# Side-chain replacements in a minibinder against the Arabidopsis BAG3 domain

The target was the BAG domain of BAG family molecular chaperone regulator 3 from Arabidopsis thaliana.

Target sequence: SISDISFEVDRLAGQVSAFETVINKGGKVEEKSLVNLIEMLMNQLLRLDAIIADGDVKLMRKMQVQRVQKYVEALDLLK

Starting binder: MPRKGKRPLTPGEERIKQRILKILRAERLAALLSAMAALAGIAATLNSPPTPDSPRIIETLRKIFMAFWKDYVALDNAVDEVDDL

The predicted pose of the binder on its target:
Amino acid sequence: SISDISFEVDRLAGQVSAFETVINKGGKVEEKSLVNLIEMLMNQLLRLDAIIADGDVKLMRKMQVQRVQKYVEALDLLK
Amino acid sequence: MPRKGKRPLTPGEERIKQRILKILRAERLAALLSAMAALAGIAATLNSPPTPDSPRIIETLRKIFMAFWKDYVALDNAVDEVDDL
């Protein structure tokens, strides 16, 4: 459901924020961990696309897609 | 004040709309399948023994995925807009 995907996106967003913090303070993040996080985020895009939706649910789906795209772009800039 | 709302399309206009939708839906599907193929390629590379080229391959496929995904979303929005005509 969209609720399950939204929960997972929120969880992954926390990891994105943690990676940003570590890197912005001059720390290092393992490349494999960064790649895995990006892959998990891209999988959420496919999960969101699989939801059959109209009306308000379709808008919620579009919102989550935009969130995930921004997180992937943010992680790409950290590399 | 003028009536606000949508006019019914003429039969000619409806045929043009449906032709445009057919093209957009085909392009949308192609973009989605291409994005899915790129992600599958990443997964396959991650599940294989690493080589010196593995990071470069994954990075290229990630960029390809995101490019096709952005195309997919733009086409999906275009389908919604045309369908609303």

All structures and binding changes here were computed, and none was checked by experiment.

## Trp69 to Val, Tyr72 to Asn, Asn77 to Arg

In the starting binder, the first reference, Trp69 lay against the target's Leu45, Leu46, Asp49 and Val65 and hydrogen-bonded to its Gln69. Binder Tyr72 hydrogen-bonded to target Asp49, while Asn77 grazed target Lys62.

The predicted verdict on these replacements was greatly reduced binding. No reliable pose emerged, perhaps because shrinking two aromatic residues stripped too much surface from the binder's second helix.

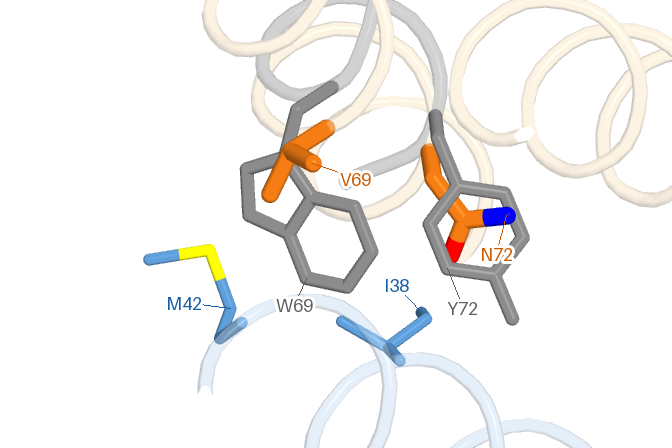
Trp69 to Val and Tyr72 to Asn near target Ile38 and Met42, with the old binder overlaid on the new pose (old side chains gray, new orange, target blue). These views use one predicted model apiece and draw its polar contacts as dashes; the discussion ignores those that don't recur across predictions.

## Arg62 to His, Trp69 to Tyr, Val73 to Asn

Binder Arg62 rested on target Ile38 and Met42 and formed a salt bridge with target Asp76. Trp69 covered the patch around target Leu45, and Val73 brushed target Val65 and Gln69.

This design was expected to weaken the complex severely. It could not be placed with confidence, so lost charge pairing and a smaller ring were only possible causes.

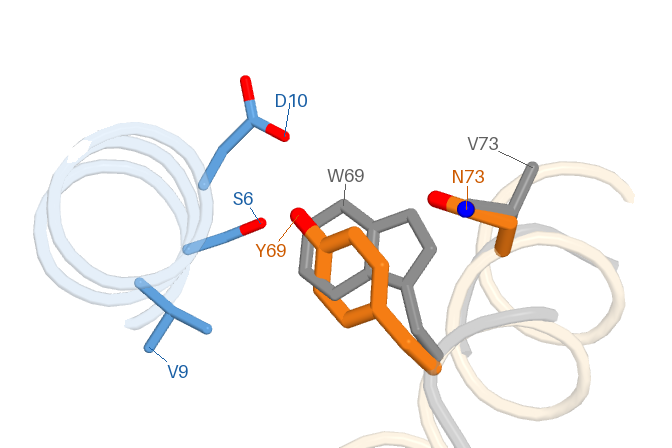
Trp69 to Tyr and Val73 to Asn, overlaid on the new pose, with target Ser6, Val9 and Asp10.

## Leu32 to His, Arg62 to Val, Lys70 to Ile

Leu32, on the binder's first helix, touched target Asp49. Arg62 and Lys70 paired with the target's Asp76 and Glu73, respectively.

With these replacements, recognition of the target was predicted to deteriorate sharply. The pose was uncertain. Removing positive charges opposite an acidic stretch may have hurt, but no replacement was tested alone.

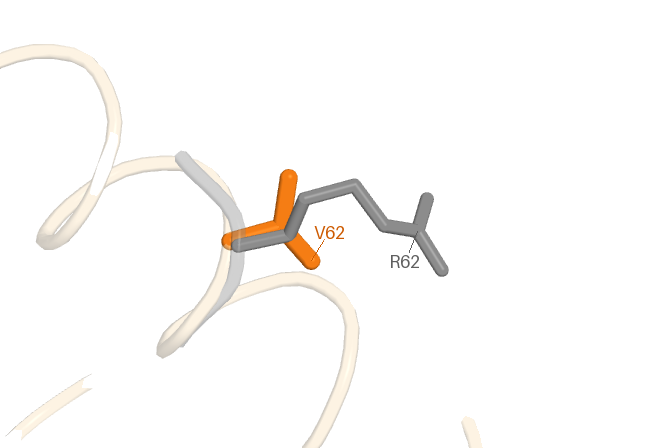
Arg62 to Val, overlaid on the new pose, with no target residue near enough to draw.

## Leu46 to Arg, Phe65 to Tyr

The binder's Leu46 sat against target Val35, and its Phe65 against target Met42 and Leu45.

Here's what the pair did: it lowered predicted affinity. There was no dependable pose to inspect, though both replacements put polar groups where nonpolar surfaces had met, and burying such groups is usually costly.

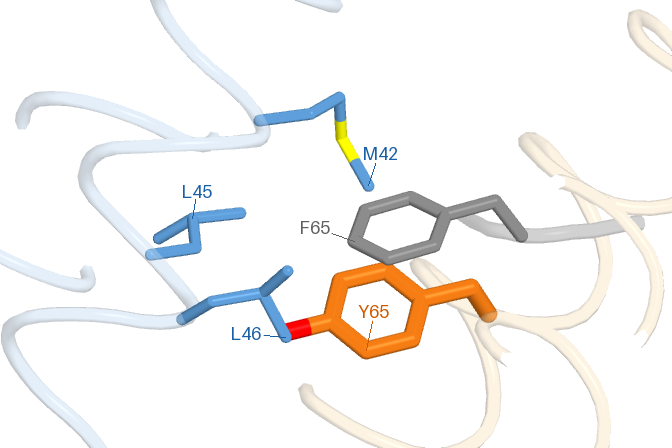
Phe65 to Tyr beside target Met42, Leu45 and Leu46.

## Met66 to Ile, Trp69 to Gln, Tyr72 to Arg

Binder Met66 contacted target Met42, Gln69 and Val72, while Trp69 and Tyr72 covered the area around target Leu45 and Asp49.

This variant was predicted to bind less strongly. Its placement was unresolved, but trading aromatic rings for flexible polar chains plausibly cost packing. The starting binder remained the reference.

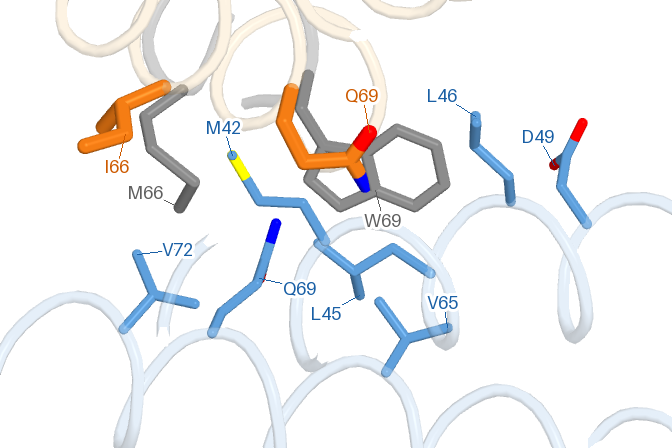
Trp69 to Gln and Met66 to Ile among target Met42, Leu45, Gln69 and Val72.

## Leu32 to Lys, Met36 to Gln, Ile58 to Asp

Binder Leu32 and Met36 leaned on target Asp49 and Leu46, respectively, and Ile58 only just reached target Val35.

The computed verdict was greatly improved binding, and this design became the reference. Lys32 formed a salt bridge with target Asp49, Gln36 kept the contact with target Leu46, and Asp58 settled against target Val35. Binder Leu39 and Ile42 also reached target Glu39, and binder Leu46 gained a backbone hydrogen bond to target Lys32. The new charge pair and a better-seated first helix may both have contributed.

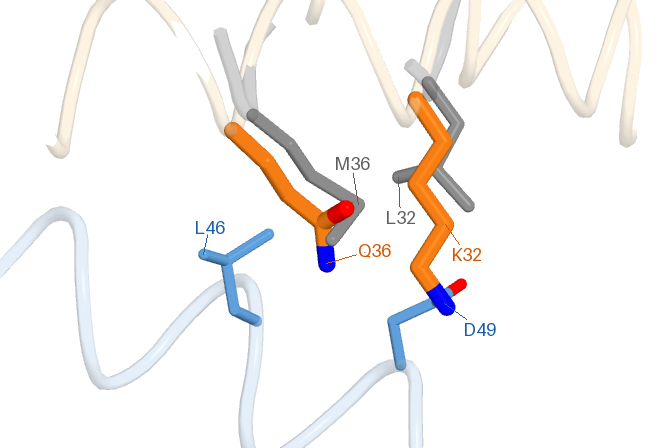
Leu32 to Lys and Met36 to Gln with target Leu46 and Asp49.

## Lys32 to Asn, Leu39 to Met, Met66 to Ile

Binder Lys32 paired with target Asp49, Leu39 nestled among target Glu39, Met42, Asn43 and Leu46, and Met66 spanned target Met42 and Val72.

These replacements were expected to weaken the complex. Asn32 offered a hydrogen bond in place of the salt bridge, Met39 lost target Glu39, and Ile66 lost target Met42. Other first-helix contacts disappeared too, suggesting a looser fit overall.

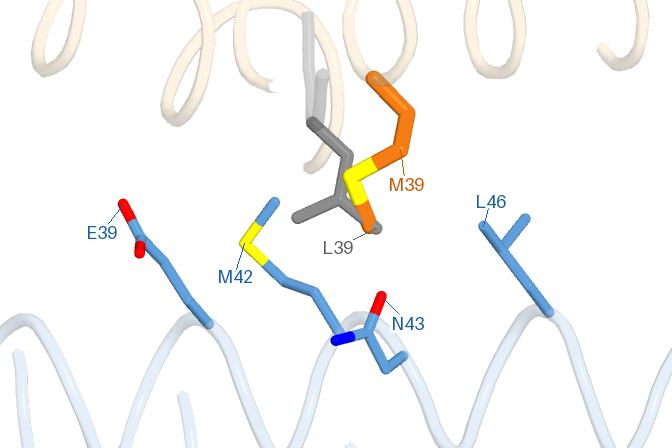
Leu39 to Met among target Glu39, Met42, Asn43 and Leu46.

## Ile42 to Lys, Trp69 to Leu, Tyr72 to Arg

Binder Ile42 touched target Glu39, Trp69 engaged target Leu45, Leu46 and Gln69, and Tyr72 hydrogen-bonded to target Asp49.

Once all three were replaced, predicted recognition deteriorated badly, and no trustworthy pose remained. Putting positive charges at positions that had faced acids was apparently not enough to offset the lost packing.

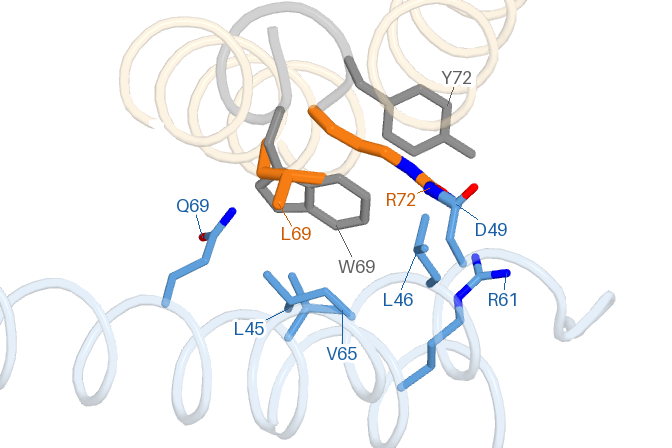
Trp69 to Leu and Tyr72 to Arg near target Leu45, Asp49, Arg61 and Gln69.

## Ser48 to Gln, Pro55 to Lys, Met66 to Val

Neither Ser48, in a binder loop, nor Pro55, in the second helix, had a lasting target contact. Met66 lay on target Met42 and Val72.

Here's what this design did: it kept modelled affinity about the same, and the reference stood. Gln48 grazed target Lys32 and Lys55 met target Glu31, while the shorter Val66 scarcely reached the target. Peripheral gains may have balanced central losses.

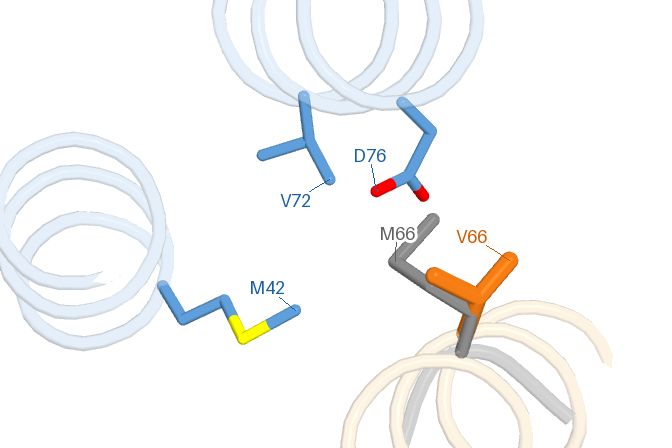
Met66 to Val with target Met42, Val72 and Asp76.

## Met66 to Lys, Trp69 to Leu

Binder Met66 occupied the target's Met42 and Val72 patch, while Trp69 lay over target Leu45 and Leu46 and hydrogen-bonded to target Gln69.

This variant was predicted to bind more strongly, and it became the reference. The binder shifted, with Leu69 taking over the Met42 and Val72 patch and Lys66 forming a salt bridge to target Asp76. Binder Arg28 replaced Lys32 as the charge partner of target Asp49. Tryptophan thus seemed dispensable, and the earlier loss with Leu69 likely depended on its accompanying residues.

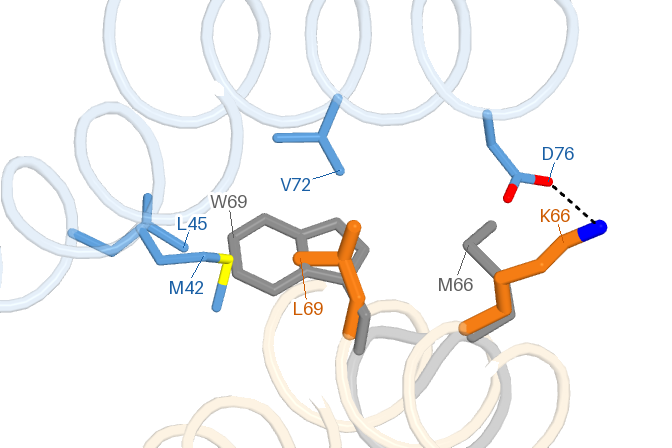
Trp69 to Leu and Met66 to Lys, overlaid on the new pose, with target Met42, Leu45, Val72 and Asp76.

## Phe65 to Ile, Asp80 to Glu

Binder Phe65 sat among target Ile38, Met42 and Val72. Asp80 made a backbone hydrogen bond to target Lys58 and a salt bridge to target Lys62.

The predicted verdict was much reduced binding. Ile65 kept target Ile38 but lost Met42 and Val72, whereas Glu80 still found salt bridges, with target Lys58 and Arg61. Poorer hydrophobic filling looked the likelier cause, although the replacements were not separated.

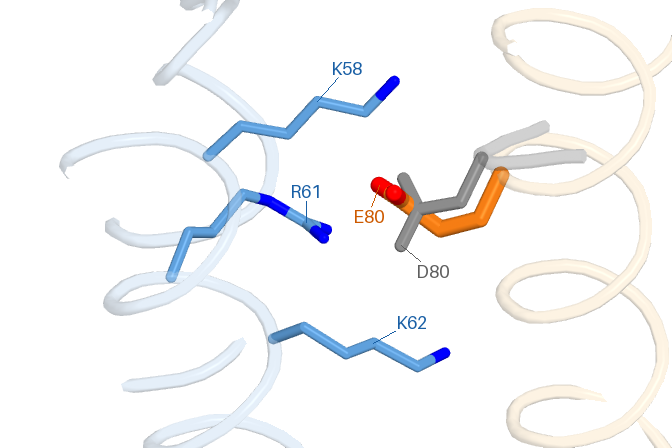
Asp80 to Glu with target Lys58, Arg61 and Lys62.

## Arg56 to Tyr, Arg62 to Val, Phe65 to Met

Binder Arg56 had no stable target partner. Arg62 paired with target Asp76 but also lay against the positive target Lys79, and Phe65 contacted target Ile38, Met42 and Val72.

The design was expected to leave the complex essentially unchanged and was not carried forward. Tyr56 stayed unengaged, Val62 met target Leu77 and Leu78, and Met65 retained target Ile38 and Met42. Flexible methionine may have stood in for the ring, while new packing and less repulsion offset the lost salt bridge.

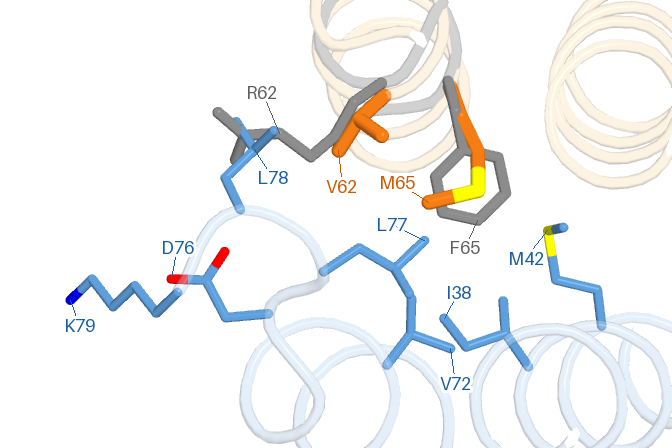
Phe65 to Met and Arg62 to Val with target Ile38, Met42, Leu77 and Leu78.

## Lys32 to Asp, Arg56 to Phe, Tyr72 to Ile

Binder Lys32 lay along target Leu45 and Leu46, and Arg56 was unengaged. Tyr72 touched target Leu45 and hydrogen-bonded to target Asp49.

With these replacements, recognition was predicted to deteriorate greatly. The pose moved, Asp32 sat near target Asp49, Ile72 hardly reached that residue, and Phe56 found no partner. Repulsion between the acids and loss of the ring were both plausible causes.

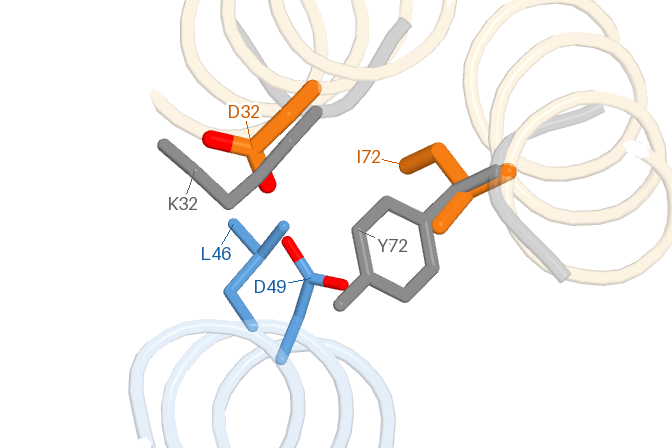
Lys32 to Asp and Tyr72 to Ile, overlaid on the new pose, with target Leu46 and Asp49.

## Arg28 to His, Arg56 to His, Tyr72 to Asn

Binder Arg28 and Tyr72 both held target Asp49, by salt bridge and hydrogen bond respectively. Arg56 made no persistent contact.

Here's what the combination did: it lowered computed affinity steeply. No clear pose was found, but disturbing both partners of target Asp49 may have unseated that region.

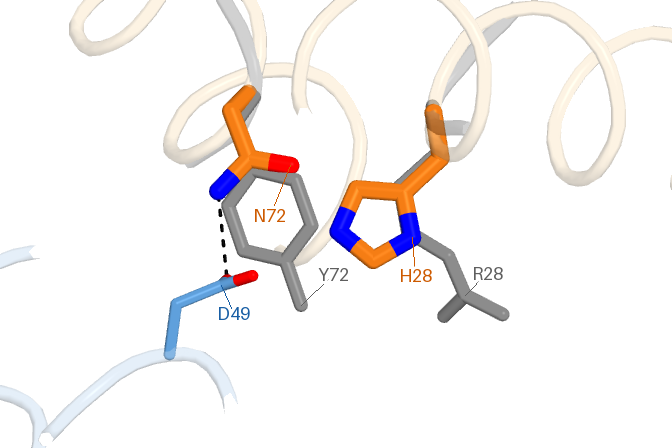
Tyr72 to Asn and Arg28 to His, overlaid on the new pose, with target Asp49.

## Arg56 to Lys, Ile57 to His, Tyr72 to Phe

Binder Arg56 and Ile57 had no regular target contacts, while Tyr72 rested on target Leu45 and Asp49, hydrogen-bonding to the latter.

This variant was predicted to bind far less strongly. Phe72 kept the packing without the hydrogen bond, Lys56 and His57 stayed unengaged, and binder Lys32 left the target's leucines for Asp49. The missing hydroxyl may have mattered, but the contacts did not explain so large a drop.

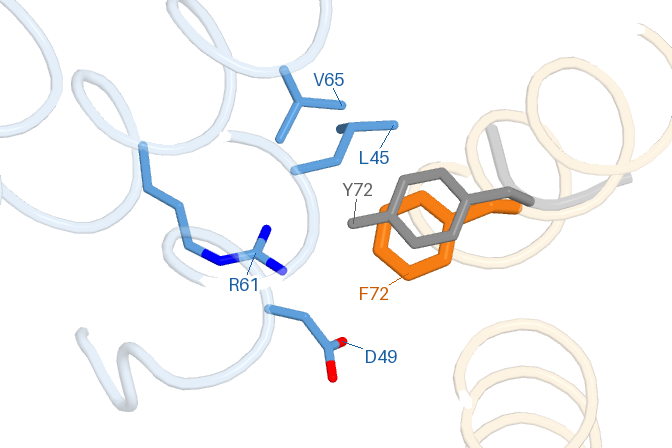
Tyr72 to Phe with target Leu45, Asp49, Arg61 and Val65.

## Lys32 to Leu, Gln36 to Met, Lys66 to Met

Binder Lys32 touched target Leu45 and Leu46. Gln36 contacted target Met42 and hydrogen-bonded to target Asn43, and Lys66 paired with target Asp76.

These replacements, all returns to starting residues, were expected to strengthen the complex, and the design became the reference. Leu32 kept both target leucines, Met36 covered target Met42, Asn43 and Leu46, and Met66 still touched target Asp76. In the shifted pose, positions 32 and 36 faced a largely nonpolar surface, which probably suited hydrophobic chains. Tyr72 lost its hydrogen bond to target Asp49, so that bond appeared nonessential here.

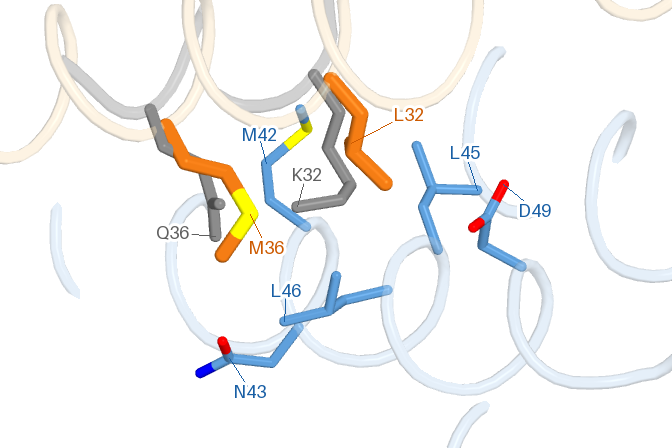
Lys32 to Leu and Gln36 to Met with target Met42, Asn43, Leu45 and Leu46.

## What the target wanted from a binder

That last design was the best overall, with a confidently modelled interface and much better predicted binding than the start. Only Ile58 to Asp and Trp69 to Leu remained as net replacements.

Final binder: MPRKGKRPLTPGEERIKQRILKILRAERLAALLSAMAALAGIAATLNSPPTPDSPRIDETLRKIFMAFLKDYVALDNAVDEVDDL

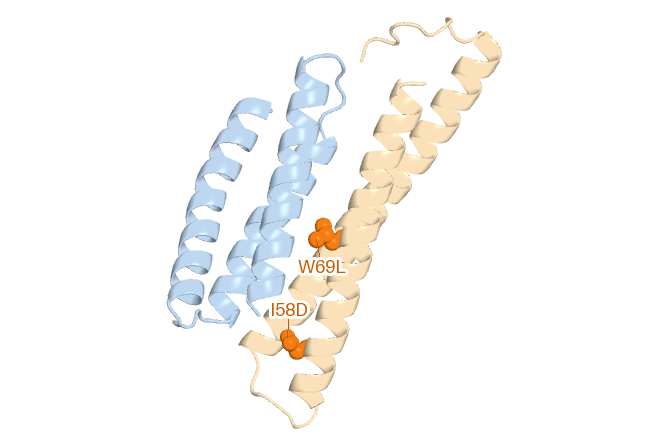
The final complex, with the target pale blue, the binder pale orange, and Ile58 to Asp and Trp69 to Leu as orange spheres.

The predictions favored a hydrophobic core on two binder helices. Leu32, Met36, Leu39 and Leu46 followed the target from Val35 to Leu46, while Phe65 and Leu69 covered target Met42 and Val72. Tyrosine was preferred at binder position 72: every design replacing it fared worse, though always with other replacements present.

Around that core, the predictions favored complementary charges: binder Arg28 opposite target Asp49, Arg62 opposite target Glu31, and binder Asp76, Asp80, Asp83 and Asp84 along the target's Lys58, Arg61 and Lys62. Binder Asp58 was retained, but it ended near the like-charged target Glu31, and its own contribution was never isolated.

Disfavored combinations included an acid at binder position 32, isoleucine or tyrosine at 65, or loss of both rings at 69 and 72. Preferences also seemed to depend on the pose, since lysine at 32 belonged to a predicted gain while it paired with target Asp49, and leucine did once that position faced the target's leucines.